# Editing an antibody against a plant dynein light chain

The target is a dynein light chain from a vascular plant: MLEGKALIQDTDMPKRMQLQAMSCASQALDLFDVADCKNIAAHIKKEFDRRYGPGWQCVVGSNFGCFFTHREGTFIYFCLETLYFLIFKAAAAATPA

The starting binder is an antibody Fv: VH: QVQLVQSGAEVKKPGASVKVSCKASGYPLTNVVYNWMRQAPGQGLEWMGWIYPRNGKTTYADKFQGRVTFTLDTSISTAYMELSRLRSDDTAVYYCARAHLILGSFYLRKWGQGTLVTVSS VL: DVVMTQSPLSLPVTLGQPASISCRSSQSLYDEDLGNLLHWYLQKPGQSPQLLIYLASMRDWGVPDRFSGSGSGTDFTLKISRVEAEDVGVYYCMQSLNGRPTFGQGTKLEIK

The predicted pose of the binder on its target:
Amino acid sequence: MLEGKALIQDTDMPKRMQLQAMSCASQALDLFDVADCKNIAAHIKKEFDRRYGPGWQCVVGSNFGCFFTHREGTFIYFCLETLYFLIFKAAAAATPA
Amino acid sequence: QVQLVQSGAEVKKPGASVKVSCKASGYPLTNVVYNWMRQAPGQGLEWMGWIYPRNGKTTYADKFQGRVTFTLDTSISTAYMELSRLRSDDTAVYYCARAHLILGSFYLRKWGQGTLVTVSS
Amino acid sequence: DVVMTQSPLSLPVTLGQPASISCRSSQSLYDEDLGNLLHWYLQKPGQSPQLLIYLASMRDWGVPDRFSGSGSGTDFTLKISRVEAEDVGVYYCMQSLNGRPTFGQGTKLEIK
């Protein structure tokens, strides 16, 4: 059987959302060269904003560090081809009322 | 945009062979499978098989087993389909299409423009 | 091979009205990890096929939201909520079970 090489590193997304995240990444690789990380990330963010509401963030690259707070159930980090994809919805900073 | 560009139309006689090329632009992806389909005039789509660039593995639809060969030239990002012992009912538009493999799922997002092969005496 | 059967094969529709296309498979297309391995394509006149719906119900990028897919197991449906002139063409379902795709016969959608 053929097996894909999209490797999930970490996630708290529901399974359906994980599939859509990886599908979005593959769509971007059909539209943009792997070197065009900014447009790849923009595509994925815009698609998630359209499907799941505004506030999504996306980082794409081969070598980056990142630390952030995210809303529960909105985080995925995976590898496809030579790129790593980070998708999440940022948590609002806690502010006393 | 990434494109799949196929070779031009061919006219062949019965008994000959035809080789259709499909060149992918951009970075040579490895988690993809190149599929070949054909469509006879006025008819539906028919899957012929696929080739997997990572290991060169091929799978052919039973109808074409023994007459079709898929090959790759990875140095120029080009897939080839060769169909031998042509008959008049092999007249069709031949398509290549690329499927990304995601956890084993596969569906055909990027298609070539098609190559008309006409087999007539 | 898995046999895919579409109905109707010809579908004349008035502009602005809904349309529905059925696809049946000879065996279940359900995968416990991926869901239903059923995909829909549109081939507009003179063009290559284009992906509309993957995994039975997921719209591909750039596909208008008037297109929707549903169904599971062996019975699947593609719906267009309001048909537009640009929707004319032949619609195909495709299964991808076991890495051996097969297509339905096609449904020709026309404006009457």

The site centers on a target helix carrying Arg16, Met22, Ser23, Gln27 and Asp30. Around it lie the N-terminal segment, a loop bearing Glu81 and another helix bearing Arg51.

Binder residues take the prefix H: (heavy) or L: (light), target residues take none, and numbering is sequential along each chain. All structures here are predicted, and the binding outcomes are computed from them rather than measured. Each variant is built on and compared with the best design so far, called the reference.

## H:p.Trp50Tyr/H:p.His100Glu/H:p.Ile102Leu/L:p.Arg59Tyr

H:Trp50 touches Leu2, H:His100 hydrogen-bonds to Ser26 and Asp30, H:Ile102 rests against Met22 and Ser23, and the L:Arg59 backbone bonds to Arg51. Is binding diminished in this variant?

Prediction: Yes, it is diminished.

The other positions keep their partners, but H:Glu100 puts a negative charge beside Asp30, making repulsion the likeliest cause.

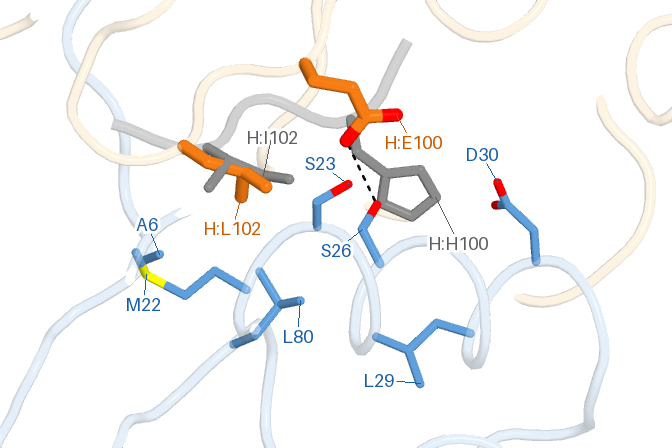
H:p.Ile102Leu/H:p.His100Glu near Met22, Ser26 and Asp30, with old side chains gray, new ones orange and target residues blue. The close-ups each come from a single predicted structure, whose polar contacts are dashed; only those that persist from model to model count as bonds in the text.

## H:p.Arg98Ser/L:p.Asn98Asp

H:Arg98, in CDR-H3, forms a salt bridge with Asp30, while L:Asn98 has no lasting partner. What would you anticipate for binding?

Prediction: A large decline.

H:Ser98 no longer reaches the target, L:Asp98 only grazes Met1, and CDR-H1 loses some bonding to Glu81. The missing salt bridge probably matters most, though neither edit is tested alone.

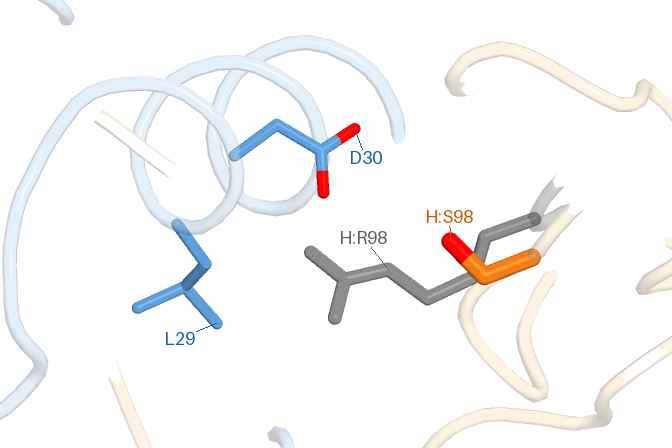
H:p.Arg98Ser beside target Leu29 and Asp30.

## H:p.Gly26Ala/H:p.Leu29Phe/H:p.Thr30Ala/L:p.Asp60Ser

In CDR-H1, H:Gly26 brushes Asp33, H:Leu29 leans on Glu81 and H:Thr30 hydrogen-bonds to that same glutamate. L:Asp60 bonds to Gln27. Is this variant affinity-enhancing, affinity-reducing or neutral?

Prediction: Affinity-reducing.

None of the replacements makes more than glancing contact, and H:His100 lets go of Asp30. The cost may come from losing several polar contacts together.

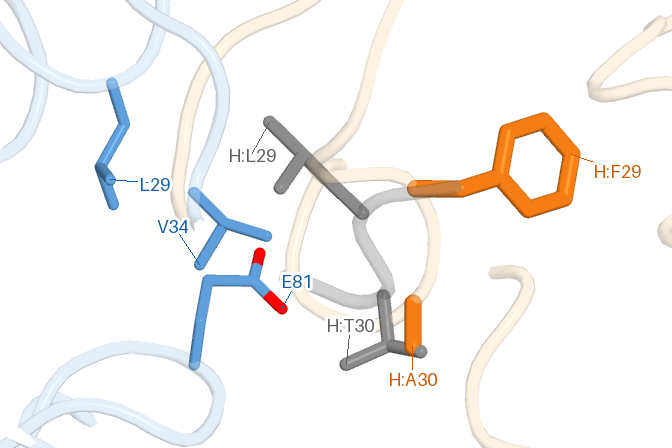
H:p.Leu29Phe/H:p.Thr30Ala near Val34 and Glu81.

## H:p.Arg54Glu/H:p.Leu101Thr

H:Arg54 sits against the similarly charged Lys5, and H:Leu101 contacts Leu2. Does this variant hold the target more tightly?

Prediction: Seemingly not; its grip stays similar.

H:Glu54 forms a salt bridge with Lys5, and H:Thr101 pairs backbones with Gly4. These gains may merely offset the lost hydrophobic contact with Leu2.

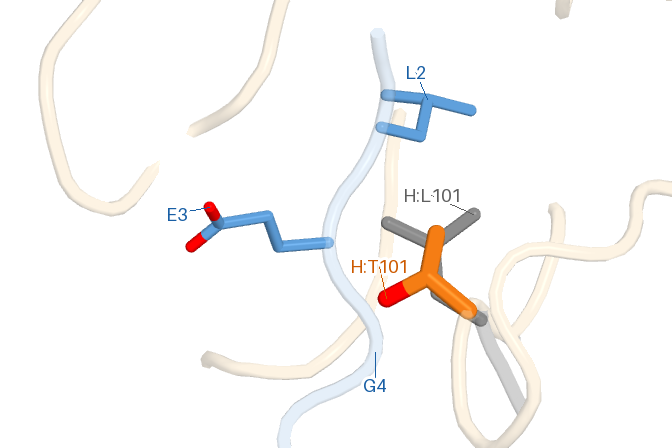
H:p.Leu101Thr beside Leu2, Glu3 and Gly4.

## H:p.Gly104Glu/H:p.Lys110Arg

In CDR-H3, H:Gly104 skims Leu2 and Gly4, while H:Lys110 lies against Asp30. Do these edits strengthen or weaken the complex?

Prediction: They do neither.

H:Glu104 touches Met1 and pairs with the Lys5 charge, while H:Arg110 stays on Asp30. Burying charges costs them their surrounding water, which may cancel the new bridge's benefit.

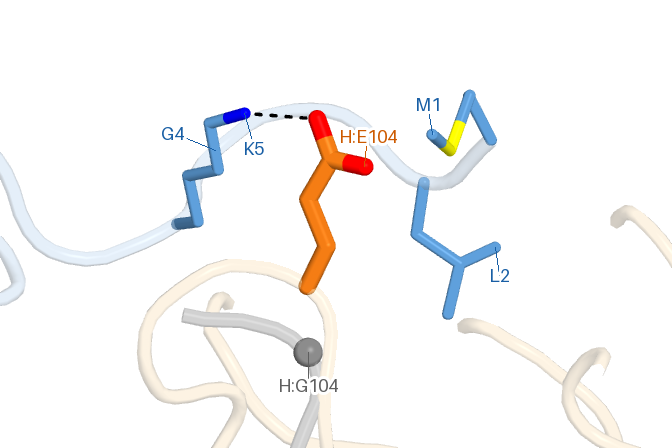
H:p.Gly104Glu near Met1 and Lys5.

## H:p.Leu29Phe/H:p.Ile102Gln/L:p.Tyr54Asn/L:p.Trp61Val

H:Leu29 touches Glu81, H:Ile102 meets Met22 and Ser23, and framework L:Tyr54 hydrogen-bonds to Ser23. L:Trp61 covers Gln27, Leu31 and His43. Is binding diminished here?

Prediction: Yes, it is reduced.

The pose shifts, taking H:Gln102 to Gly4, Leu7 and Leu80. H:Phe29 disengages, L:Asn54 scarcely reaches Ser23, and L:Val61 covers less surface. Shrinking two aromatics plausibly undermines the fit along the helix.

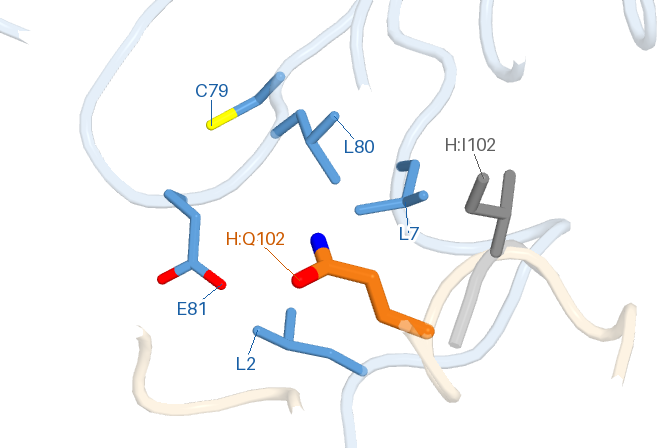
H:p.Ile102Gln near Leu7 and Leu80, with the old binder overlaid on the new pose.

## H:p.Thr30Asn/H:p.Arg98Asn/H:p.Leu101Val/H:p.Arg109Tyr

H:Thr30 bonds to Glu81, H:Leu101 touches Leu2, and both arginines form salt bridges with Asp30. What outcome would you expect?

Prediction: A steep decline in binding.

The model cannot place this binder reliably, so its new contacts are unknown. Removing both of Asp30's salt-bridge partners is a reasonable suspect.

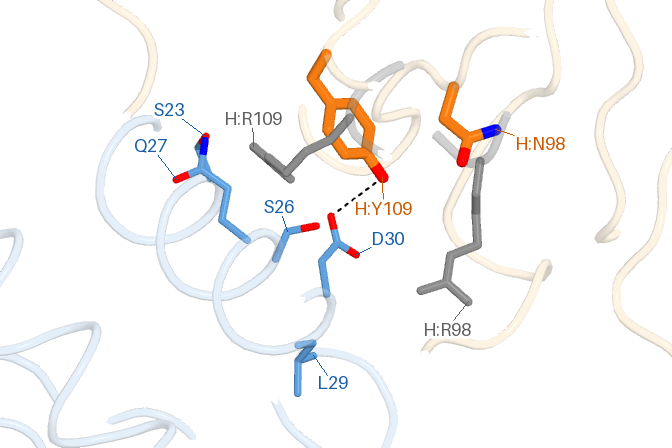
H:p.Arg109Tyr/H:p.Arg98Asn with Ser23, Ser26 and Asp30.

## H:p.Leu29Trp/L:p.Asp60Gly/L:p.Trp61Phe/L:p.Gly99Asn

H:Leu29 contacts Glu81, L:Asp60 bonds to Gln27, and L:Trp61 spans Gln27, Leu31 and His43. L:Gly99 is unengaged. Would you classify this variant as enhancing, reducing or neutral for affinity?

Prediction: Neutral, so the starting design remains the reference.

H:Trp29 adds target Leu29 and Val34, and L:Asn99 reaches Leu2, but L:Gly60 gives up its bond. L:Phe61 covers the same residues as tryptophan, suggesting that another aromatic ring can serve there.

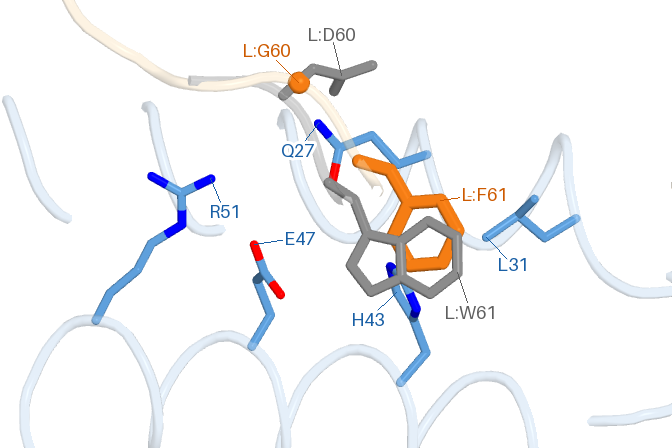
L:p.Trp61Phe/L:p.Asp60Gly near Gln27, Leu31 and His43.

## H:p.Tyr52Lys/H:p.Gly104Asn/L:p.Asp33Glu/L:p.Ser57Asp

H:Tyr52 rests on Leu2. The others make faint contacts: H:Gly104 with Leu2 and Gly4, L:Asp33 with Lys15 and Leu19, and L:Ser57 with Arg16. Does this variant hold on more tightly?

Prediction: Seemingly yes, and it becomes the reference.

L:Asp57 forms a salt bridge with Arg16, the L:Glu33 backbone bonds to Lys15, and H:Asn104 bonds to the Glu3 backbone. H:Lys52 makes little contact. Acids suit this basic end of the helix, though the gain may be shared among the edits.

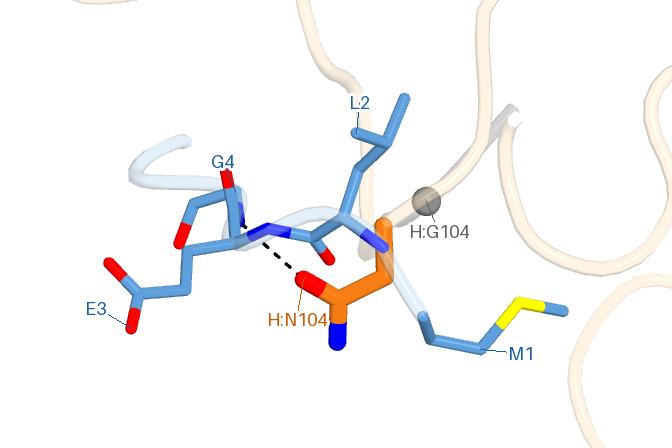
H:p.Gly104Asn beside Leu2, Glu3 and Gly4.

## H:p.Arg109Gln/L:p.Met58Phe

H:Arg109 bonds to Ser23 and Ser26 and pairs with Asp30. L:Met58 lies against Arg16 and Leu19. Is the complex strengthened or weakened?

Prediction: Neither.

H:Gln109 only brushes the helix, while L:Phe58 contacts Arg16 and Arg51. Either the arginine contributes less than its bonds suggest, or the phenylalanine compensates.

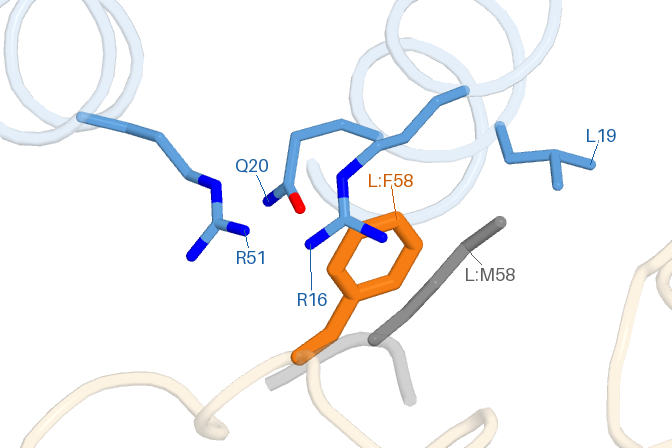
L:p.Met58Phe among Arg16, Leu19 and Arg51.

## H:p.Lys52Tyr/H:p.Pro53Val/H:p.Leu101Ile/L:p.Asn98Gly

H:Leu101 sits against Leu2 and Glu3, which H:Lys52 grazes. H:Pro53 and L:Asn98 lack stable partners. Does binding diminish?

Prediction: No, it is essentially unchanged.

H:Ile101 contacts Leu2 and Gly4, H:Tyr52 skims Glu3, and the other two stay unengaged. The only substantial contact gets a conservative swap, which probably explains the tie.

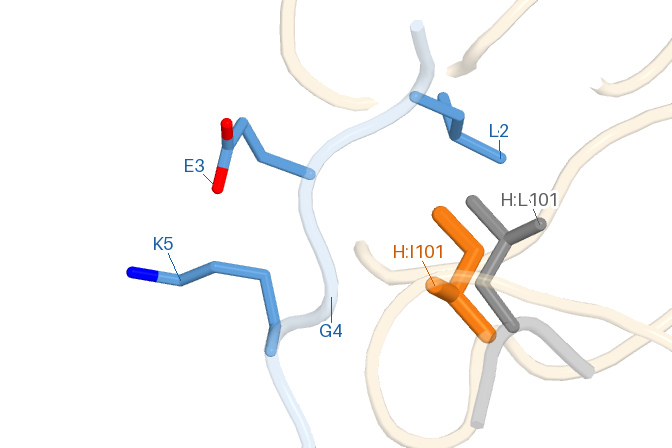
H:p.Leu101Ile near Leu2, Glu3 and Gly4.

## H:p.Leu103Ile/L:p.Asp57Ser

H:Leu103 nestles against Met22, and L:Asp57 pairs with Arg16. What would you anticipate from these edits?

Prediction: A decline in binding.

H:Ile103, which branches closer to the backbone, hardly reaches Met22. L:Ser57 still hydrogen-bonds to Arg16 but cannot form a salt bridge. Poorer hydrophobic fit, lost charge pairing or both could be responsible.

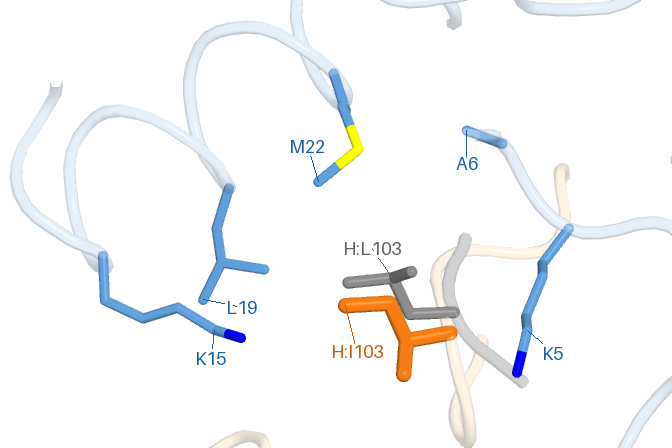
H:p.Leu103Ile beside Leu19 and Met22.

## H:p.Leu29Asp/H:p.Asn31His

H:Leu29 touches Glu81, and the H:Asn31 backbone hydrogen-bonds to it. Is this pair affinity-enhancing, affinity-reducing or neutral?

Prediction: Affinity-reducing.

H:His31 bonds to Glu81, but H:Asp29 brings a like charge close and H:Thr30 loses its bonds there. Repulsion between the acids likely unsettles the loop.

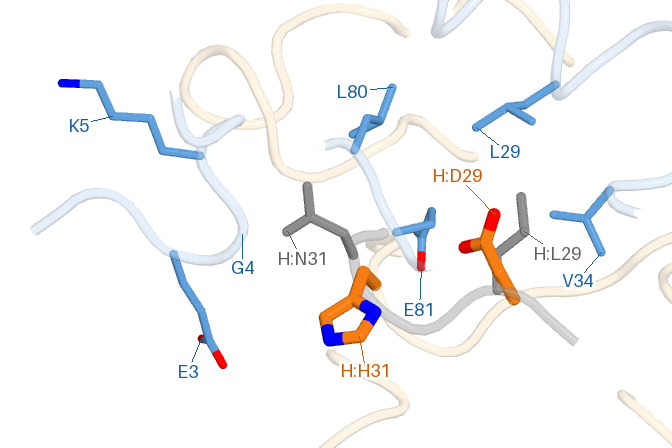
H:p.Asn31His/H:p.Leu29Asp near Lys5, Leu80 and Glu81.

## H:p.Phe106Trp/H:p.Tyr107Thr/L:p.Asp57Gly/L:p.Asp60Tyr

H:Phe106 contacts Leu2, and L:Asp57 pairs with Arg16. H:Tyr107 brushes Ser23, while L:Asp60 skims Ser23 and Arg51. Does this variant grip more tightly?

Prediction: Seemingly not; its hold is similar.

Both heavy-chain positions disengage, and L:Gly57 keeps only a backbone bond to Arg16. L:Tyr60 lies on Gln27 and bonds through its backbone to Arg51. The Arg16 salt bridge thus appears dispensable here, perhaps because the tyrosine compensates.

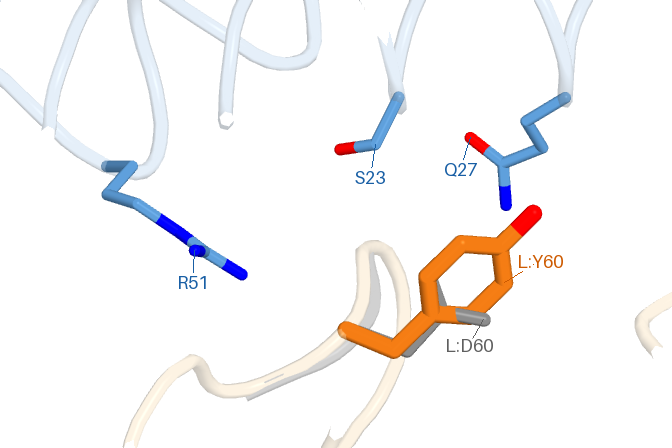
L:p.Asp60Tyr near Ser23, Gln27 and Arg51.

## H:p.Asn55Lys/L:p.Met58Leu/L:p.Asp60Tyr/L:p.Gly99Phe

L:Met58 contacts Arg16 and Leu19, L:Asp60 grazes Ser23 and Arg51, and L:Gly99 just reaches Leu2. H:Asn55 has no regular partner. Do these edits strengthen or weaken the complex?

Prediction: They strengthen it, and all four enter the reference.

L:Leu58 fits against Arg16 and Gln20, and L:Tyr60 again engages Gln27 and Arg51. Neither H:Lys55 nor L:Phe99 makes lasting contact, so the CDR-L2 pair is the likelier source, although the tyrosine brings no net gain in the previous variant.

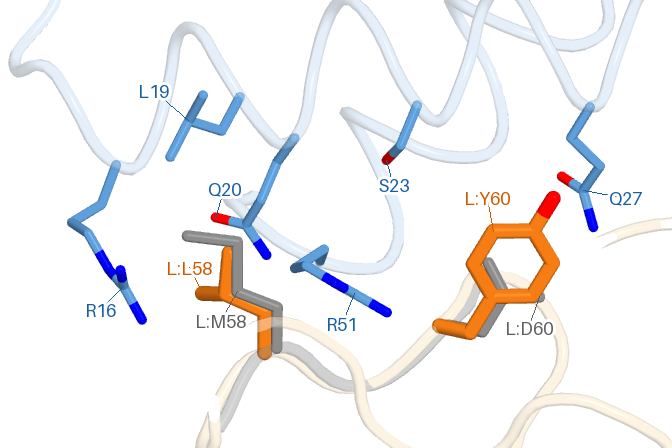
L:p.Met58Leu/L:p.Asp60Tyr with Arg16, Gln20, Gln27 and Arg51.

## H:p.Arg109Ala/L:p.Leu34Val

H:Arg109 bonds to the Ser26 backbone and forms a salt bridge with Asp30. L:Leu34 touches Leu19 and bonds through its backbone to Arg16. Is binding diminished in this variant?

Prediction: No, it is enhanced, and this becomes the reference.

H:Ala109 scarcely touches Asp30, and L:Val34 keeps just its backbone bond, so their own contacts do not explain the gain. Smaller side chains may let neighbors settle: H:His100 now bonds to Asp30, and H:Leu103 reaches Leu19.

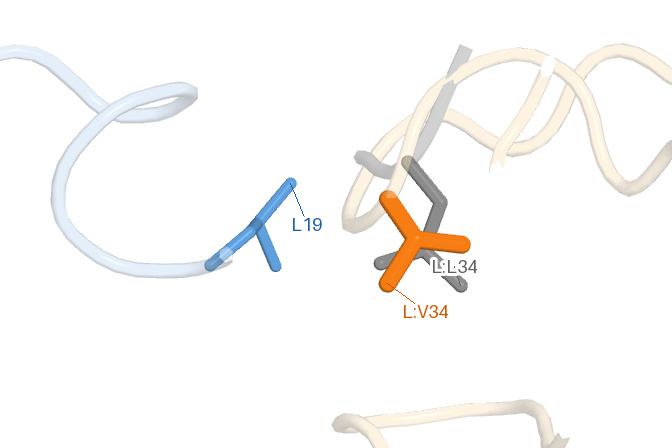
L:p.Leu34Val beside Leu19.

## H:p.Leu101Ile/H:p.Leu103Met/H:p.Phe106Pro/L:p.Leu55Phe

H:Leu101 lines Glu3 through Lys5, H:Leu103 rests on Leu19 and Met22, and L:Leu55 meets Arg16 and Leu19. H:Phe106 is now unengaged. What outcome would you expect?

Prediction: Essentially no change in binding, so the reference stands.

H:Met103 extends to Ile8, but H:Ile101 pulls back and L:Phe55 loses Leu19. H:Pro106 stays clear of the target. Small gains and losses probably cancel.

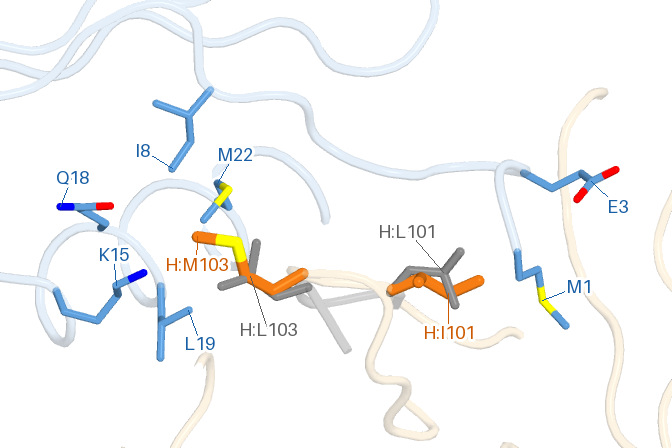
H:p.Leu103Met/H:p.Leu101Ile near Glu3, Ile8, Leu19 and Met22.

## The final design

The best design is the H:p.Arg109Ala/L:p.Leu34Val variant, which inherits H:p.Tyr52Lys/H:p.Gly104Asn/L:p.Asp33Glu/L:p.Ser57Asp and H:p.Asn55Lys/L:p.Met58Leu/L:p.Asp60Tyr/L:p.Gly99Phe. It is predicted to bind far better than the start, with a confidently modelled interface.

Its sequence is: VH: QVQLVQSGAEVKKPGASVKVSCKASGYPLTNVVYNWMRQAPGQGLEWMGWIKPRKGKTTYADKFQGRVTFTLDTSISTAYMELSRLRSDDTAVYYCARAHLILNSFYLAKWGQGTLVTVSS VL: DVVMTQSPLSLPVTLGQPASISCRSSQSLYDEEVGNLLHWYLQKPGQSPQLLIYLADLRYWGVPDRFSGSGSGTDFTLKISRVEAEDVGVYYCMQSLNFRPTFGQGTKLEIK

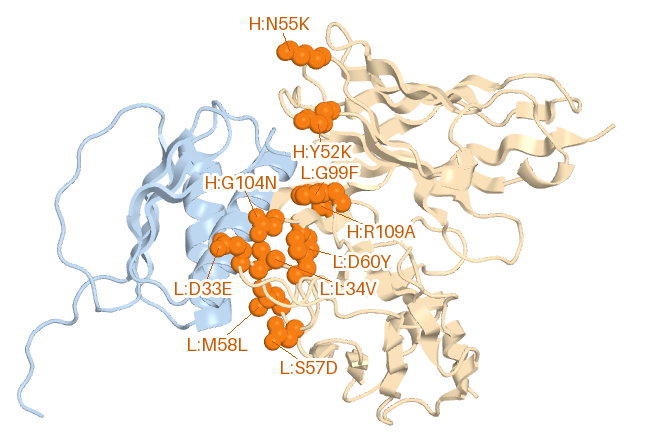
The final complex, with the target pale blue, the binder pale orange and side chains that differ from the start as orange spheres.

## What this target wants from a binder

Because the edits come in groups, each position's role is an inference. At Asp30, the predictions favor a salt bridge from H:Arg98 and a hydrogen bond from H:His100. A second arginine appears unnecessary, and small H:Ala109 is part of the favored design. The hydrophobic patch at Leu19 and Met22 suits H:Leu103, where methionine seems tolerated and isoleucine less so, while H:Leu101 lines the N-terminal segment.

On the light chain, the predictions favor acidic L:Asp57 facing Arg16, aliphatic L:Leu58 beside it, and aromatic L:Tyr54, L:Tyr60 and L:Trp61 across the surface formed by Ser23, Gln27 and Arg51.

They disfavor variants that put an acid beside Asp30 or Glu81, remove H:Arg98, or shrink L:Tyr54 and L:Trp61 together. Adding a salt bridge to Lys5 brings no predicted gain in either variant that makes one.